The binder covers a largely helical surface of an EthD domain-containing protein from Lipomycetaceae, where charged side chains accompany a hydrophobic patch formed by helix and strand residues.

Target sequence: MSTQGLVRVVVMARRKAGLSLEEFQHYLKNNHGPLVAPWLKRYGVVGYVQHHKRQAFSRDGSAPEARGLGDFDSLADFYVPSYEAFQKAFEDPEYFEKVKPDEEKILDMDSVMIVVGVNEPII

Starting nanobody (VHH): QVQLAETGGGLVQPGGARTLSCAASESLLYIFRMGWYRQAPGKPRELVAEIFGSGRTNYGDSLKGRFTISRDNAANTVNLQMNNLAPEDTALYYCNAERFFSRSGYDYWGQGTQVTVSS

The predicted pose of the binder on its target:
Amino acid sequence: MSTQGLVRVVVMARRKAGLSLEEFQHYLKNNHGPLVAPWLKRYGVVGYVQHHKRQAFSRDGSAPEARGLGDFDSLADFYVPSYEAFQKAFEDPEYFEKVKPDEEKILDMDSVMIVVGVNEPII
Amino acid sequence: QVQLAETGGGLVQPGGARTLSCAASESLLYIFRMGWYRQAPGKPRELVAEIFGSGRTNYGDSLKGRFTISRDNAANTVNLQMNNLAPEDTALYYCNAERFFSRSGYDYWGQGTQVTVSS
């Protein structure tokens, strides 16, 4: 899929307390992703990509889970024609009825960060 | 934690106009909806106007046509233009915001700014 001309919305979050990283990643891939994909497609999201963390490294050799970017457990990319299209999806009753309860089940909602940008492919 | 700061309140003559402004401590890119409520003494708090990240607006039933909400993404503010003010518009006006990906039932509230329409 070409991302030229698309806005990339990056959503980062920590997992809800009590979940292992393995449990969380499995749920995202097999349950959460399939749940939200039809809703996203209706609002013009042309790409939805989950980044599943494998390793995070600390500069001092300590366990990396307590470090800056290592603190997030989820990074999801949404490719949209505009950020406004992404924002409009959240006004759909399906978001509040189905998607948001599923987010609250697995995410630390207070940890969520959003970055809006564009890809500039170099290779 | 979103912090909200209201400005623009004060005393105004009947038939007059006033603009309220609300500054957010976070980028409006994180704000799903933002708007204004008001509360007069002895009355429940009521919606005045709200604007969504998409630009869609919603107004309290009796206020449509007199009040206009807008947002300024560069200034990180939401503004309420109030026209043809009457004594019944006298109230404490609160800015309210809800983030994208918020916990259910968690809004942020400003301290409020008083608008007083003299009789």

Numbering is sequential along each chain and follows no antibody scheme. Initially, CDR1 reaches target Y83, F90 and I114, CDR2 gathers around target E91, and CDR3 spans the hydrophobic patch and target K100, E104 and D110. Structures and outcomes are computed rather than measured, with each effect read from how the predicted interfaces score against one another.

## Step 1: positions 30 and 100

Y30→W in CDR1 with F100→Q in CDR3 is predicted to weaken binding greatly. Binder Y30 lies against target M113 and I114 and hydrogen-bonds to the latter's backbone, while binder F100 rests on target Q87 and F90. The variant cannot be placed reliably, so its contacts are unknown.

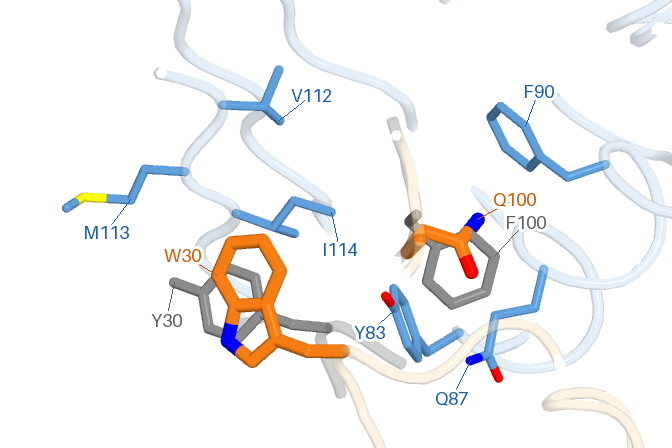
Y30→W and F100→Q, with old side chains gray, new ones orange, and target residues including Q87, F90 and I114 blue. These views use one predicted model apiece and draw its polar contacts as dashes; the text follows the consensus of the predictions, so the two can differ.

## Step 2: positions 32 and 103

F32→Y with R103→S is far inferior by the score, and its binding geometry is uncertain. Binder F32 in CDR1 originally contacts target F90, E91 and F96, where a hydroxyl may fit poorly. In CDR3, serine cannot reproduce the arginine's salt bridge to target D110.

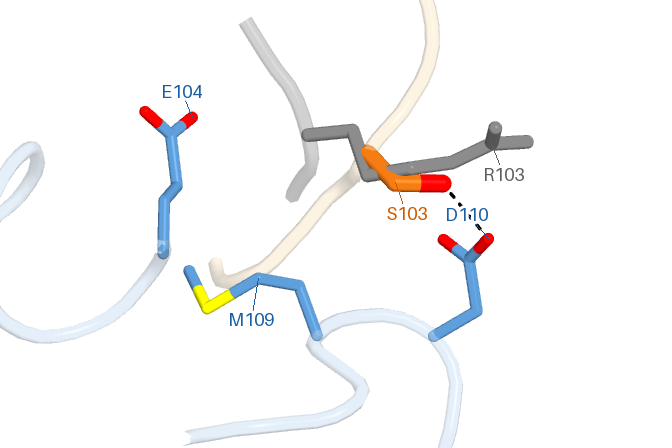
R103→S beside target E104, M109 and D110.

## Step 3: positions 30 and 100

Y30→I and F100→Y together are predicted to strengthen binding, and both enter the working design. Binder I30 gives up the tyrosine's hydrogen bond and only grazes target I114, while binder Y100 keeps an aromatic ring against target Q87 and F90. Elsewhere, binder S54 gains a backbone hydrogen bond to target E91. These contacts do not clearly explain the gain.

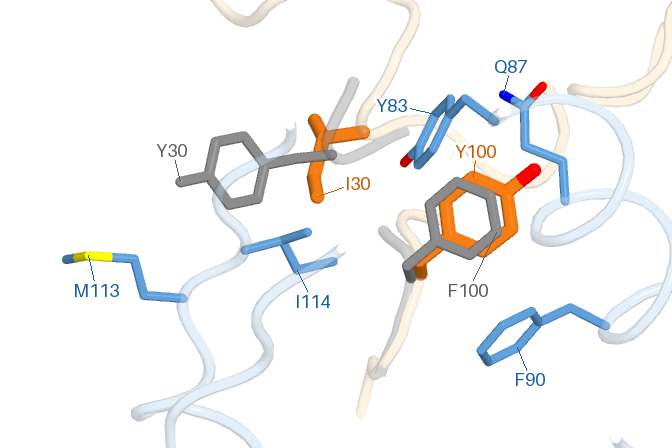
F100→Y and Y30→I near target Q87, F90, M113 and I114.

## Step 4: positions 53 and 54

The CDR2 pair G53→R and S54→N is predicted to diminish binding sharply. Binder G53 just brushes target Q87 and E91, and binder S54 hydrogen-bonds to that glutamate. Arginine may crowd this close approach, although no dependable model of the complex emerges.

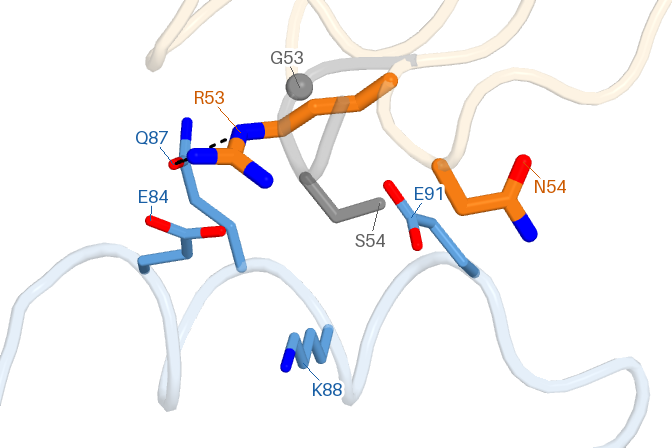
G53→R and S54→N facing target Q87, K88 and E91.

## Step 5: positions 98 and 102

By the score, E98→D with S102→T is far inferior to the working design. Both CDR3 residues loosen their hold on target K100: binder D98 loses the salt bridge, probably because aspartate is shorter, and binder T102 retains the backbone hydrogen bond but loses the side-chain one.

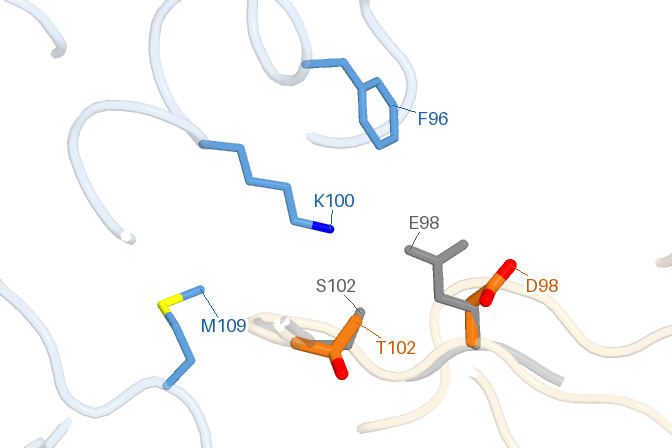
S102→T and E98→D with target F96, K100 and M109.

## Step 6: positions 30 and 53

Combining I30→L and G53→L is predicted to weaken binding severely, leaving the nanobody's placement unresolved. Both original residues touch the target only lightly. As in step 4, a bulky replacement for glycine may lack room or distort CDR2.

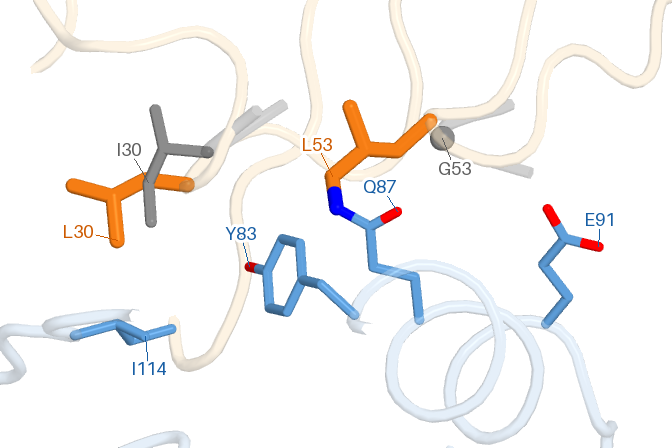
G53→L and I30→L near target Y83, Q87, E91 and I114.

## Step 7: positions 100 and 104

Y100→L with S104→R is inferior by the score. Binder L100 keeps target F90 but trades target Q87 for I114. Binder R104, also in CDR3, preserves the backbone hydrogen bond to target E104 and replaces the side-chain one with a salt bridge, which may not offset the missing ring.

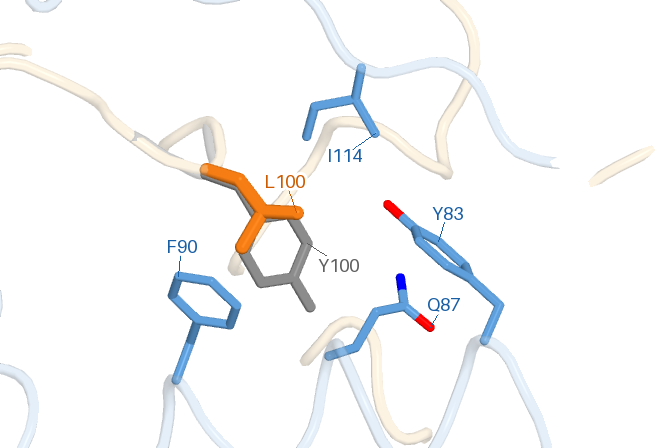
Y100→L among target Y83, Q87, F90 and I114.

## Step 8: positions 52 and 54

F52→K and S54→W are jointly predicted to diminish binding. Binder K52 stays against target E91 and adds a salt bridge to it. Binder W54 gains contact with target Q87 but loses the backbone hydrogen bond to target E91. The contacts, mostly gains, leave the decline unexplained.

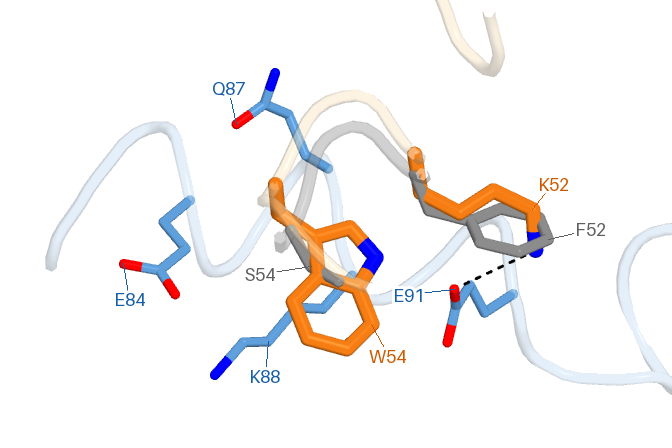
S54→W and F52→K beside target Q87, K88 and E91.

## Step 9: positions 102 and 103

Introducing S102→E and R103→S is predicted to weaken binding. Binder E102 loses the side-chain hydrogen bond to target K100 and brings negative charge near target D110. Binder S103 forfeits the salt bridge to that aspartate and only skims target M109. The loop probably becomes a poorer electrostatic match for this acidic region.

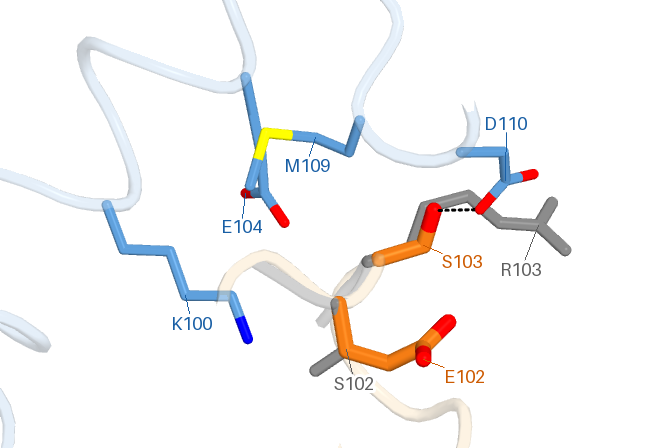
R103→S and S102→E with target K100, E104, M109 and D110.

## Step 10: positions 56 and 98

The variant carrying R56→P and E98→D is markedly inferior by the score. Salt bridges disappear between binder R56 in CDR2 and target E91, and between binder E98 and target K100. Neither replacement maintains contact with the target, suggesting that at least one of these charge pairs matters.

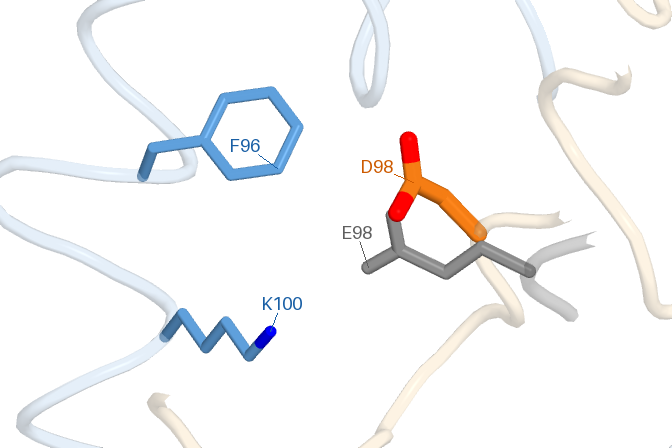
E98→D beside target F96 and K100.

## Step 11: positions 54 and 101

S54→T with F101→Y is predicted to boost binding, and the working design adopts both changes. Binder T54 adds contact with target Q87, stays against target K88, and keeps the side-chain hydrogen bond to target E91, though not the backbone one. In CDR3, binder Y101 retains target V11, F90, E103, V112 and I114 and also reaches target M109. Slightly larger side chains may fill the interface better, but their contributions cannot be separated.

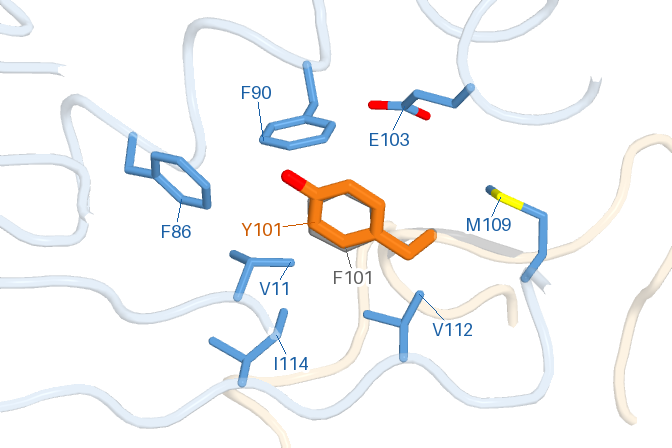
F101→Y among target V11, F90, E103, M109, V112 and I114.

## Step 12: positions 100 and 101

Y100→F plus Y101→R is predicted to weaken binding greatly, and yields no trustworthy arrangement. Phenylalanine is accommodated at binder position 100 in the starting design, so suspicion falls on arginine, which would bring a charge to the hydrophobic site around target V11, F90 and V112.

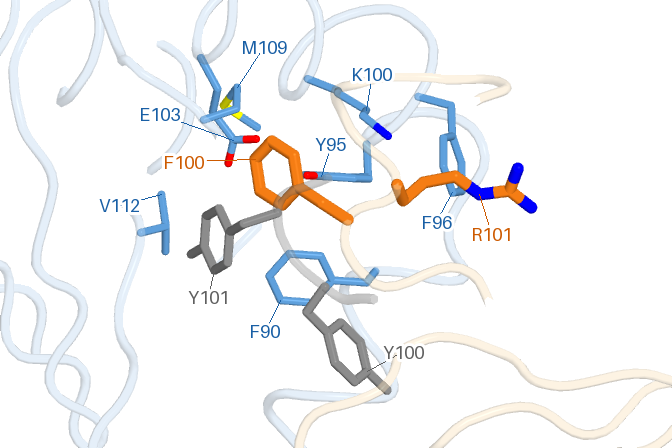
Y101→R and Y100→F overlaid on the earlier design's pose, near target F90, E103, M109 and V112.

## Step 13: positions 52 and 102

With F52→T and S102→D, the design is far inferior by the score and its orientation is doubtful. Threonine offers target E91 less surface than the ring does. Aspartate removes the hydroxyl that bonds to target K100 and, like glutamate in step 9, may be repelled by nearby acidic residues.

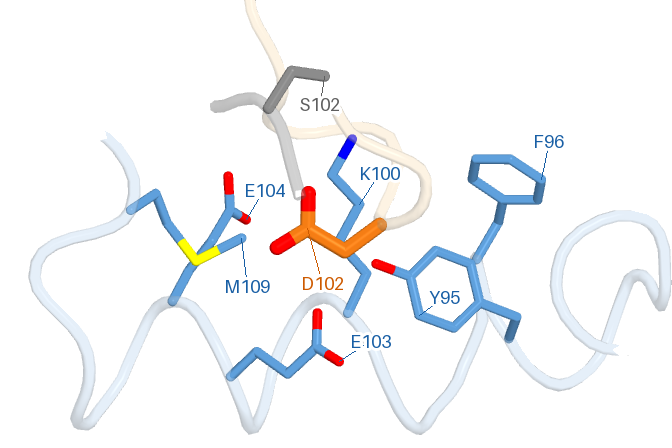
S102→D superimposed on the earlier design's pose, with target K100, E103 and E104.

## Step 14: positions 52 and 100

F52→Y alongside Y100→E is predicted to diminish binding substantially. The first change adds a hydroxyl to the ring beside target E91, and the second swaps the ring on target Q87 and F90 for a carboxylate. The latter seems more disruptive, but the modelled complex is too uncertain to tell.

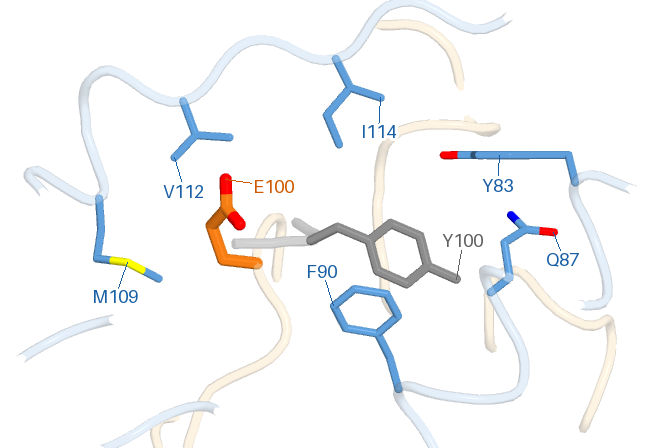
Y100→E laid onto the earlier design's pose, near target Y83, Q87 and F90.

## Step 15: positions 100 and 101

Y100→P with Y101→S is greatly inferior by the score, and no credible binding mode is found. The binder loses both CDR3 rings that meet target F90, probably leaving much of the hydrophobic patch uncovered. Proline may also reshape the loop.

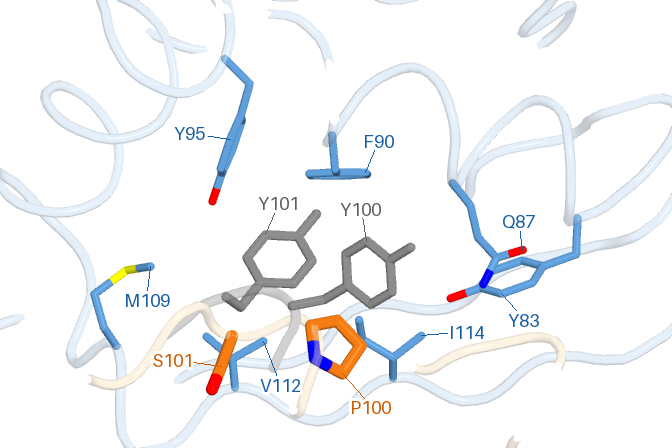
Y101→S and Y100→P with target Q87, F90, M109, V112 and I114.

## Step 16: positions 29 and 56

Together, L29→D and R56→I are predicted to weaken binding sharply. Binder L29 in CDR1 meets target Y83 through packing and a backbone hydrogen bond, and aspartate is probably a poor partner for that ring. Isoleucine cannot form the salt bridge to target E91. The variant's own contacts remain undetermined.

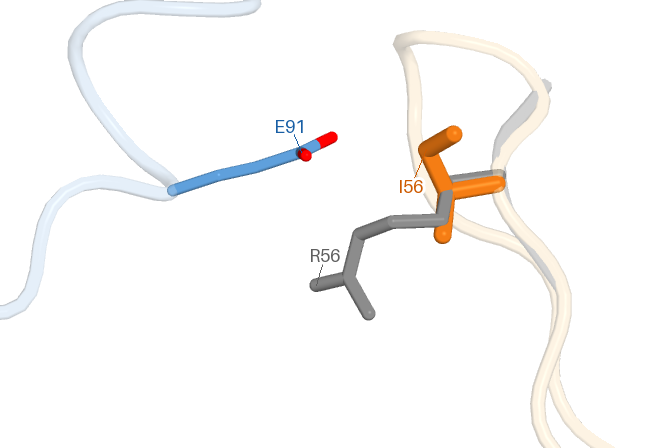
R56→I overlaid on the earlier design's pose, beside target E91.

## Step 17: positions 54 and 101

T54→N paired with Y101→R is far inferior by the score, again without a reliable placement. Asparagine may not match the threonine's fit against target Q87, K88 and E91, and arginine again replaces the ring in the hydrophobic site. Both residues appear in earlier low-scoring pairs, but neither is tested alone.

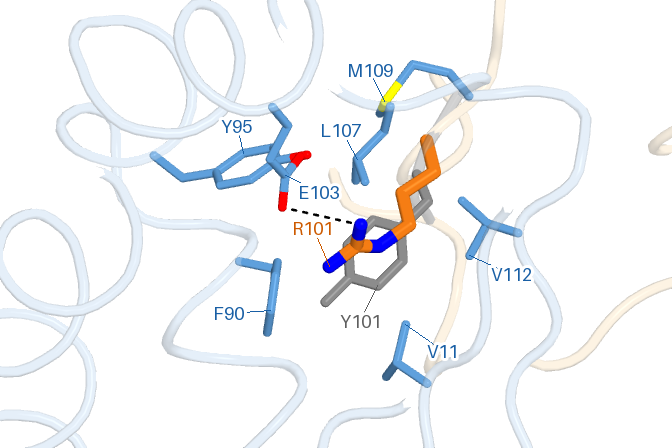
Y101→R among target V11, F90, E103, M109 and V112.

## Step 18: positions 29 and 100

L29→F with Y100→R is predicted to diminish binding severely. Phenylalanine adds bulk beside target Y83, while arginine puts a flexible, charged chain where a ring meets target Q87 and F90. Either could disturb the fit, and the predicted geometry is too unsettled to distinguish them.

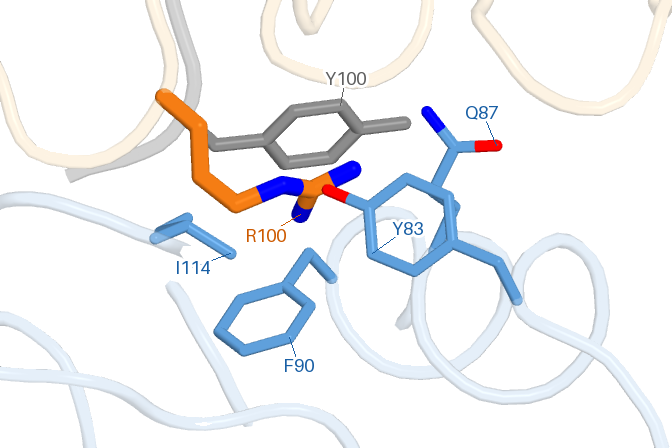
Y100→R near target Y83, Q87, F90 and I114.

## The resulting design

The best design is that of step 11, carrying Y30→I, S54→T, F100→Y and F101→Y. It is superior to the start by the score, and its interface is predicted with confidence.

Final sequence: QVQLAETGGGLVQPGGARTLSCAASESLLIIFRMGWYRQAPGKPRELVAEIFGTGRTNYGDSLKGRFTISRDNAANTVNLQMNNLAPEDTALYYCNAERYYSRSGYDYWGQGTQVTVSS

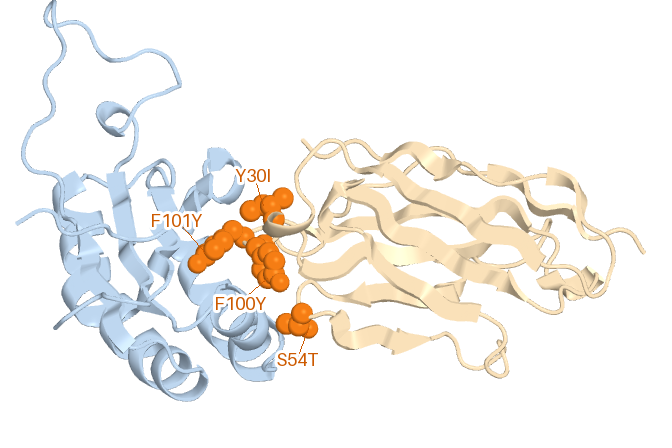
The whole final complex, with the target pale blue, the binder pale orange, and side chains that differ from the start as orange spheres.

## What the predictions favor

Because all changes come in pairs, preferences at single positions are inferences. The predictions favor aromatic residues at binder positions 100 and 101, both tyrosine in the best design, over the hydrophobic patch around target F90. CDR1 supplies further nonpolar contact, with binder L29 on target Y83, binder I30 on target I114, and binder F32 on target F90 and F96.

Around this core, they favor complementary charges with sufficient reach: binder R56 for target E91, binder E98 for target K100, and binder R103 for target D110. Small hydroxyl side chains suit binder positions 54, 102 and 104, which hydrogen-bond to target E91, K100 and E104, respectively. Binder F52 and G53 are best retained.

The predictions disfavor nonaromatic residues at binder positions 100 and 101, bulk at 53, an acid at 102, and a shortened acid at 98. An added salt bridge is no guarantee of improvement, since the variants that gain one at binder position 52 or 104 are both predicted to bind more weakly.